Target, response regulator PleD: MTTKRILIIDDDDGVRDIIQISLEVAAGWEVITACCGTEGLQLAQSEQPDAILLDVMMPDMDGATTFKRLQANPATQQIPTILLTAKAKMSEKQQFIALGVTGVITKPFEAMDLVDQIRTLLRWTN

Starting antibody Fv, with its heavy chain (HC) and light chain (LC) each numbered sequentially: VH: DVQLKQSGPGLVQPSQSLSITCTVSGFTFNNKPTHWVRQSPGKGLEWLGVINSDDEKAYNAAFISRLTISKDNSKSQVFFKMNSLQANDTGIYYCGRDKFQGIIHYWGQGTSVTVSS VL: DIQMTQTTSSLSASLGDRVTISCRASQDVRFYVNWYQQKPDGTVKLLIYYADTLKSGVPSRFSGSGSGTDYSLTISNLEQEDIATYFCQQDMILPLTFGGGTKLEIK

Modelled complex:
Amino acid sequence: MTTKRILIIDDDDGVRDIIQISLEVAAGWEVITACCGTEGLQLAQSEQPDAILLDVMMPDMDGATTFKRLQANPATQQIPTILLTAKAKMSEKQQFIALGVTGVITKPFEAMDLVDQIRTLLRWTN
Amino acid sequence: DVQLKQSGPGLVQPSQSLSITCTVSGFTFNNKPTHWVRQSPGKGLEWLGVINSDDEKAYNAAFISRLTISKDNSKSQVFFKMNSLQANDTGIYYCGRDKFQGIIHYWGQGTSVTVSS
Amino acid sequence: DIQMTQTTSSLSASLGDRVTISCRASQDVRFYVNWYQQKPDGTVKLLIYYADTLKSGVPSRFSGSGSGTDYSLTISNLEQEDIATYFCQQDMILPLTFGGGTKLEIK
Repeated sequence: MTTKRILIIDDDDGVRDIIQISLEVAAGWEVITACCGTEGLQLAQSEQPDAILLDVMMPDMDGATTFKRLQANPATQQIPTILLTAKAKMSEKQQFIALGVTGVITKPFEAMDLVDQIRTLLRWTN
Repeated sequence: DVQLKQSGPGLVQPSQSLSITCTVSGFTFNNKPTHWVRQSPGKGLEWLGVINSDDEKAYNAAFISRLTISKDNSKSQVFFKMNSLQANDTGIYYCGRDKFQGIIHYWGQGTSVTVSS
Repeated sequence: DIQMTQTTSSLSASLGDRVTISCRASQDVRFYVNWYQQKPDGTVKLLIYYADTLKSGVPSRFSGSGSGTDYSLTISNLEQEDIATYFCQQDMILPLTFGGGTKLEIK
């Protein structure tokens, strides 16, 4: 099994740090962080992560817009993307799935649940 | 350990209302949606509705005219009320806790409801 | 609404057998399929979610597979405690919908 590399795009420093620690400690994955959508687009292309965790609610360029740009770029369109949302509504899940995201994870989360959901949605093995 | 405990009557007369309380206990982070599902001889398992963490609700269109779901977060309780019961509403009614957006991870023990005809 | 169809309503098998229960969706559900076990006493438990992910604590003799519109649950080394009715369910689109169930009996 190879170490996975995850790009986290979230403008909240505290949430981004908690996610990074959770993935590194619980899964042993390498984590790349971006503080905004624009930085996330650049890093997705340059770093070629195995997956992207993308926050929905961000200032300036929100997660939906960021995802559409990832999909429009041939260099990043194959990278599976999971959206992070504070809303646990099935109707929002349906809307985002229709955009082509791999899945949706609801905040707040427990560290083990986060890793388990990521593995499930990406169909990764331990 | 998450548990869902259901209370409510087992025998209901036609045209009466059914009320069930689902009490969720266990893990302290309790901000997940609660679903209601029934099982009847004629239709198997039917999803009835959900109440989301922000009190937003969705109902199965077949039940929307007579179904009310509500909750009290301070008591970890979800309330189910269905009006105008008829014989074909006989069945087992379950509450269920959604952990991963539409995946019912934990089920209540079920409330067996008989509507005499 | 998405219709979930389990064409086999009941199955009989012997202890130790391998059984497969099929479920078909009326449209592509993109792995958003869950499997539940209902014991004769009415107790319902989640077995598998997202087509093939085993819930913690569920025996490894249970497995899920499928894609698109066709999904299945497999039980290897059938045991007496596996007497139950098995339901598939999709969670891609509201309303959530269930298959009609497959009742498993052991000879």

All structures and binding effects here were computed, not measured.

## Design 1

HC F100->W + LC F31->I changed two phenylalanines that rested on target Q117 and R123, respectively. Modeling suggested much looser binding than the starting Fv, which remained the current lead. No reliable complex emerged, so contacts could not show whether the larger HC ring or the lost LC ring mattered.

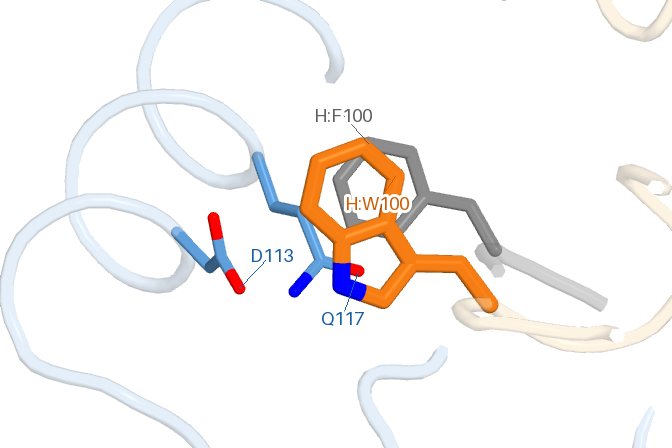
HC F100->W near target D113 and Q117, with the old side chain gray, the new one orange and target residues blue. Only one of the repeated predictions is pictured each time, with dashes for its possible hydrogen bonds; some don't hold up in repeat predictions, and the text doesn't count them.

## Design 2

HC F27->L + LC F31->I again replaced the ring on target R123, this time alongside a CDR-H1 residue with no stable target contact. The variant was predicted to lose much of its affinity and could not be placed reliably. The mutation shared with design 1 cast suspicion on LC F31->I, since isoleucine lacks a flat face to lay against arginine.

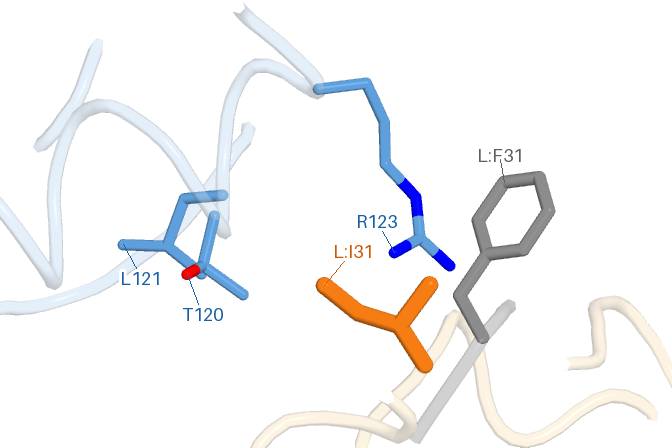
LC F31->I near target T120, L121 and R123.

## Design 3

HC F100->W + LC Y32->F + LC L94->F altered three loops. HC F100 touched target Q117 and LC L94 touched target M90, while LC Y32 lay against target K93 and I97 and hydrogen-bonded to the T102 backbone. With these installed, the Fv was modeled as a far inferior binder, with no dependable pose. Losing the tyrosine hydroxyl or crowding target M90 could have contributed.

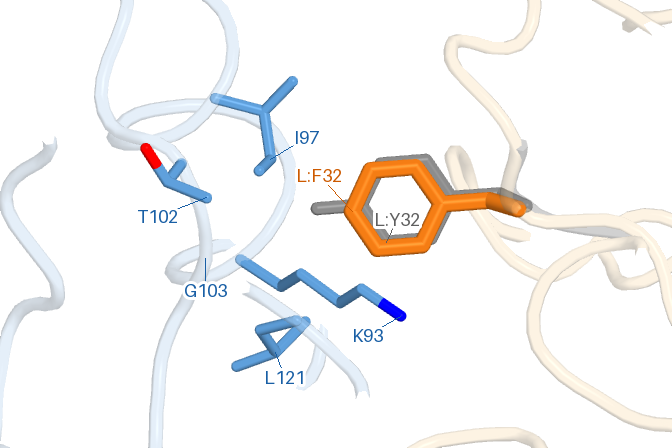
LC Y32->F near target K93, I97 and T102.

## Design 4

HC S53->F + LC T53->I made two small polar residues hydrophobic. The serine grazed target A88, and the threonine sat on target T120. The computed interaction was greatly weakened. LC I53 stayed on T120, but HC F53 found no stable partner. LC Y50 gained a backbone hydrogen bond to target R123, while HC F29 left target P108 and HC K99 lost its salt bridge to target D113, suggesting an unfavorable shift of the HC.

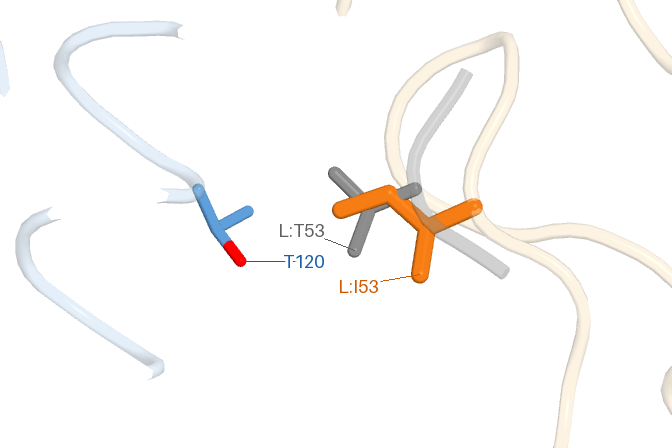
LC T53->I beside target T120.

## Design 5

HC Q101->S + LC L94->F shortened a CDR-H3 glutamine and enlarged the leucine on target M90. The glutamine hydrogen-bonded to target T106 and, through its backbone, to target K93. The pair was expected to weaken binding sharply, and no trustworthy pose was found. Serine may have been too short to reach T106, although LC L94->F had also featured in design 3.

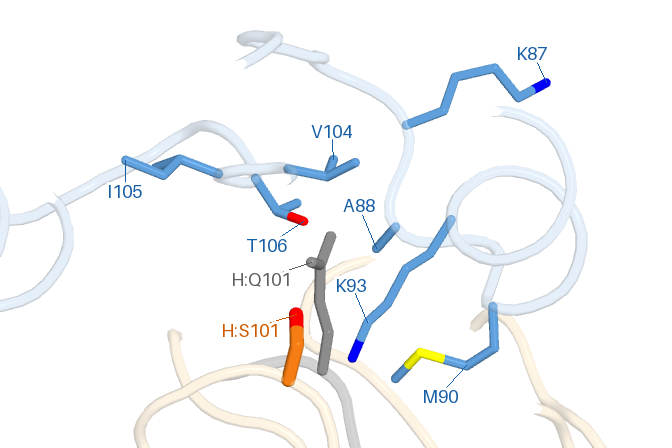
HC Q101->S near target M90, K93 and T106.

## Design 6

HC E56->D + HC F100->W + LC A51->D changed a glutamate salt-bridged to target K89, the ring on target Q117 and an alanine that grazed target R123. The modeled complex suggested tighter binding, and this became the current lead, with all three mutations carried forward.

HC D56 kept the salt bridge, HC W100 spread across target helix residues D116, Q117 and T120, and LC D51 formed a salt bridge with target R123. LC Y50 gained a hydrogen bond to the target L121 backbone, while HC F29 and LC T53 lost their packing on target P108 and T120. The added charge pair and broader ring were plausible contributors, though neither was tested alone.

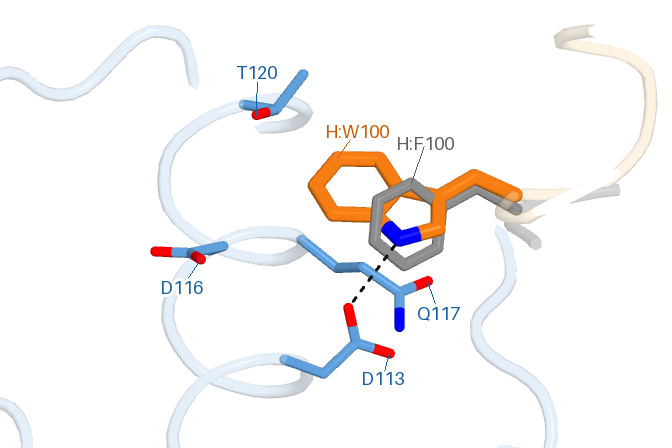
HC F100->W near target D113, D116, Q117 and T120.

## Design 7

HC D98->R + LC F31->R replaced an aspartate that brushed target M90 and the ring on target R123. The variant showed a large predicted loss of affinity against the current lead and had no credible pose. Repulsion between LC R31 and target R123 was one possible cause, and the charge reversal in CDR-H3 another.

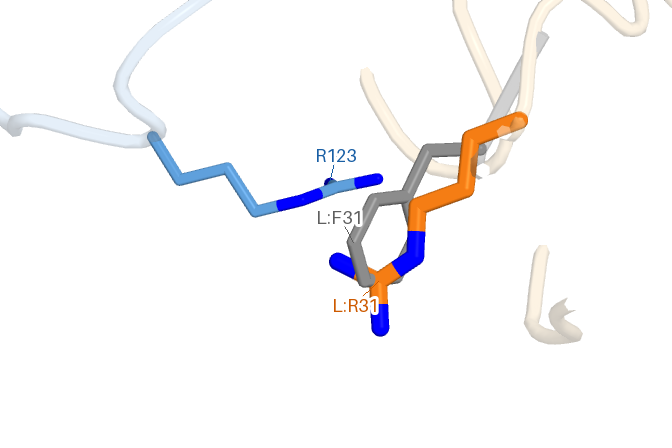
LC F31->R beside target R123.

## Design 8

HC W100->F + LC L94->I reverted the tryptophan covering target D116, Q117 and T120, and reshaped a leucine that touched target M90 and made a backbone hydrogen bond to target Q94. With both installed, the Fv was predicted to be a roughly equivalent binder, and the current lead stood. HC F100 reached only target Q117, while LC I94 kept the leucine's contacts and added target S91. Either the effects offset each other or both were small.

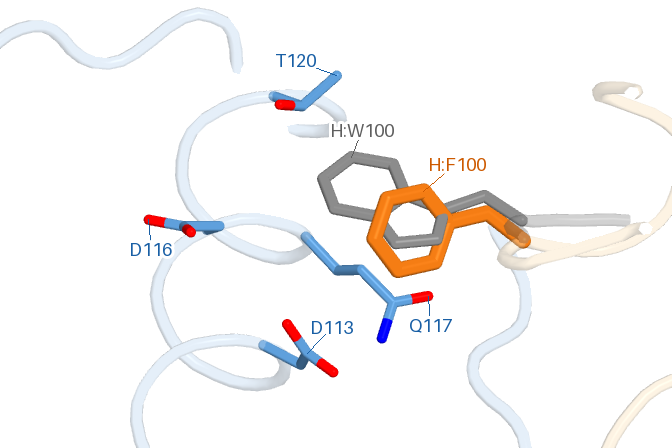
HC W100->F near target D116, Q117 and T120.

## Design 9

HC F29->N + HC D98->W changed a ring that no longer had a stable target contact and the aspartate at the edge of target M90. The modeled interaction was much weaker. HC W98 settled against target K93, but HC Q101 lost its backbone hydrogen bond to that lysine and LC Y32 lost its packing there. HC W100 also left target D116, although LC I93 gained a backbone hydrogen bond to target Q94. The new tryptophan probably displaced better partners of the lysine.

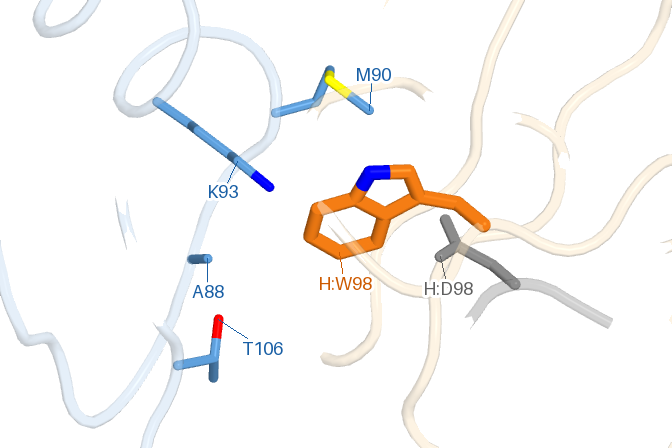
HC D98->W near target M90, K93 and T106.

## Design 10

HC N52->D + HC Q101->Y + LC D91->N altered an asparagine that skimmed target A88 and K89, plus two residues with backbone hydrogen bonds to target K93. HC Q101 also leaned on that lysine, and LC D91 formed a salt bridge with it. These mutations were expected to weaken binding. HC D52 remained marginal, HC Y101 touched target M90 and K93 without the hydrogen bond, and LC N91 disengaged. Aromatic packing apparently could not replace the polar bonds around the lysine.

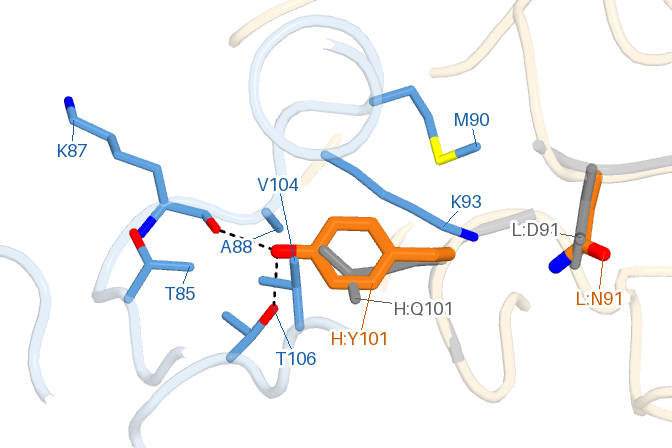
HC Q101->Y + LC D91->N near target M90, K93 and T106.

## Design 11

HC G102->D + LC Y32->A + LC D52->N changed a glycine that grazed target M90, the tyrosine on target K93, I97 and T102, and an aspartate paired with target R123. The variant lost predicted affinity.

HC D102 met target M90 and salt-bridged to target K93, and neighboring CDR-H3 residues gained contacts with target V104, D113 and Q117. However, LC A32 made no lasting contact and LC N52 scarcely reached target R123. Also lost were the HC D56 salt bridge to target K89, HC Q101 packing on target K93 and the LC Y50 hydrogen bond to target L121. Removing the tyrosine plausibly contributed to the net loss.

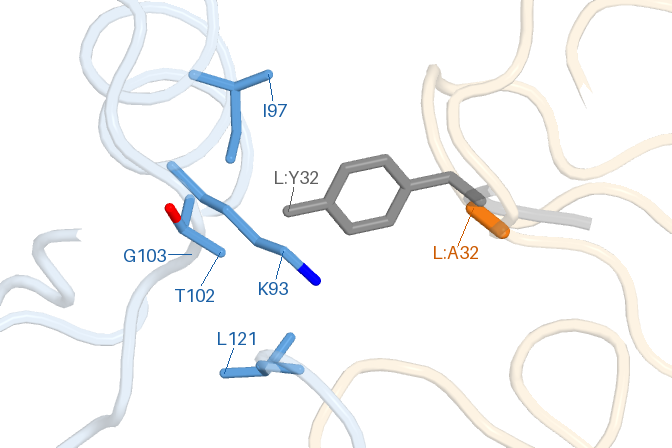
LC Y32->A near target K93, I97 and T102.

## Design 12

HC G102->P + LC D91->E + LC L94->V changed the glycine beside target M90, the aspartate bridging to target K93 and the leucine on target M90 and Q94. Modeling suggested far looser binding than the current lead and gave no reliable geometry. Proline may have distorted CDR-H3, or the longer glutamate may have fitted poorly despite keeping its charge.

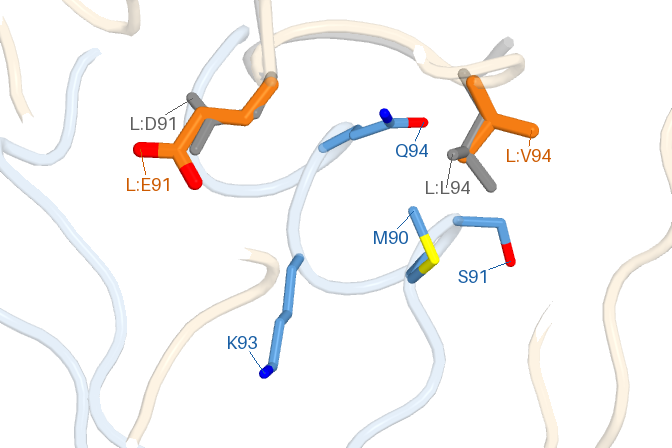
LC L94->V + LC D91->E near target M90, K93 and Q94.

## Design 13

LC R30->F + LC Y49->N + LC D51->F replaced an arginine hydrogen-bonded to the target backbone at I97 and V101, a framework tyrosine on target T120 and an aspartate paired with target R123. With these in place, the Fv was predicted to be a much poorer binder, and its position was uncertain. Phenylalanine side chains can form neither those hydrogen bonds nor a salt bridge, which offered a likely explanation.

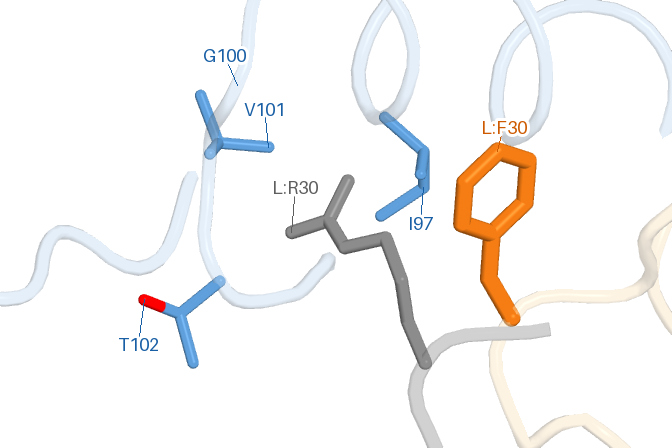
LC R30->F near target I97, G100 and V101.

## Design 14

LC D52->S + LC T53->S trimmed two CDR-L2 residues, one salt-bridged to target R123 and one just reaching target T120. The computed interaction was strengthened, and both mutations joined the current lead. The serines only brushed those same target residues, so the contacts did not explain the gain. With LC D51 already paired to the arginine, a second acid may have been dispensable.

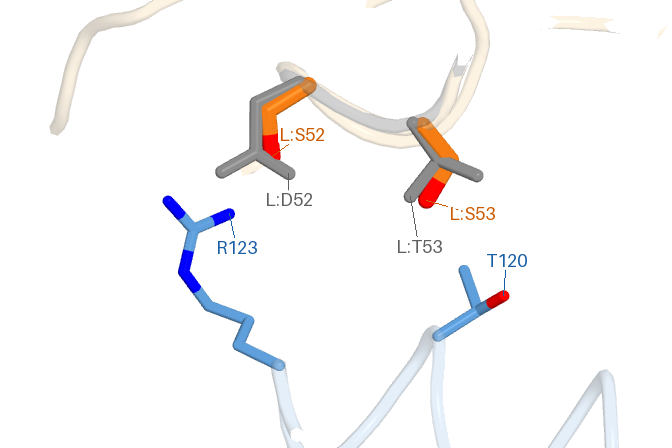
LC D52->S + LC T53->S near target T120 and R123.

## Design 15

HC N52->L + LC L94->I changed the asparagine skimming target A88 and K89 and the leucine on target M90 and Q94. The pair was expected to improve binding and was carried into the current lead. HC L52 now nestled against target A88 and K89, while LC I94 held target M90 but lost the backbone hydrogen bond to Q94. Leucine probably suited the alanine methyl and the lysine's hydrocarbon stem, although its effect was not isolated.

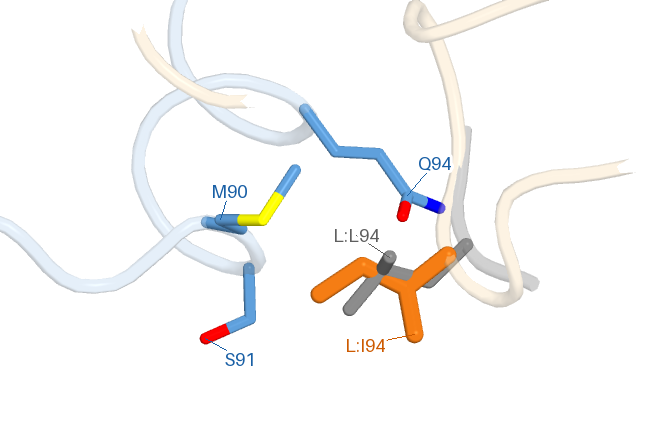
LC L94->I near target M90, S91 and Q94.

## Design 16

LC R30->S + LC D91->L + LC I94->T changed the arginine on target I97 and V101, the aspartate paired with target K93 and the isoleucine on target M90. The modeled complex suggested much looser binding than the current lead. LC T94 still met M90, but LC S30 disengaged and LC L91 hardly reached K93. HC Q101 traded packing on target K93 and T106 for a hydrogen bond to the V104 backbone. Losing the LC's polar anchors was the likeliest cause.

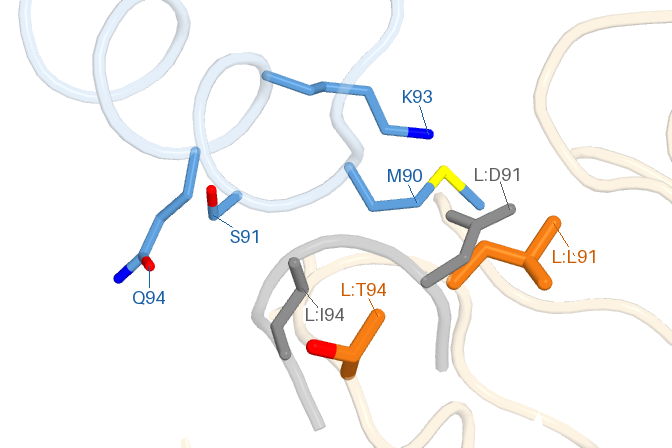
LC I94->T + LC D91->L near target M90, K93 and Q94.

## Overall best design

Design 15 was the best, with far stronger predicted binding than the start and a confidently modeled interface. It carried HC N52->L + HC E56->D + HC F100->W + LC A51->D + LC D52->S + LC T53->S + LC L94->I.

Final sequence: VH: DVQLKQSGPGLVQPSQSLSITCTVSGFTFNNKPTHWVRQSPGKGLEWLGVILSDDDKAYNAAFISRLTISKDNSKSQVFFKMNSLQANDTGIYYCGRDKWQGIIHYWGQGTSVTVSS VL: DIQMTQTTSSLSASLGDRVTISCRASQDVRFYVNWYQQKPDGTVKLLIYYDSSLKSGVPSRFSGSGSGTDYSLTISNLEQEDIATYFCQQDMIIPLTFGGGTKLEIK

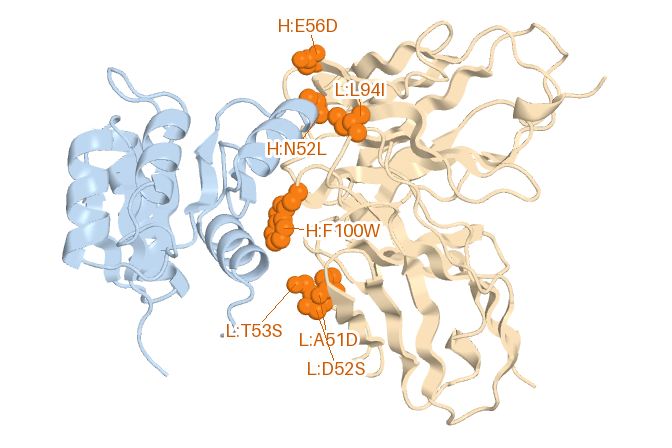
The whole final complex, with the target pale blue, the binder pale orange and side chains that differ from the start as orange spheres.

## What PleD wanted from a binder

The predictions favored aspartates facing the target's basic residues: LC D91 at K93, LC D51 at R123 and HC D56 at K89. They also favored keeping the hydrogen bonds from LC R30 and LC Y32 to the target backbone at I97, V101 and T102, and from HC Q101 to target K93.

Around these, the preferred designs laid aromatic rings (HC W100 and LC F31, Y49 and Y50) along target D113 to R123. Aliphatic side chains covered the other patch, with HC L52 on target A88 and K89, and LC I94 and L96 on target M90. Serines sufficed at LC 52 and 53.

The predictions disfavored designs that replaced LC R30, F31, Y32 or D91 or HC Q101, put a large residue at HC 98, or put phenylalanine at LC 94. Because every design combined mutations, these preferences for individual positions remained inferences.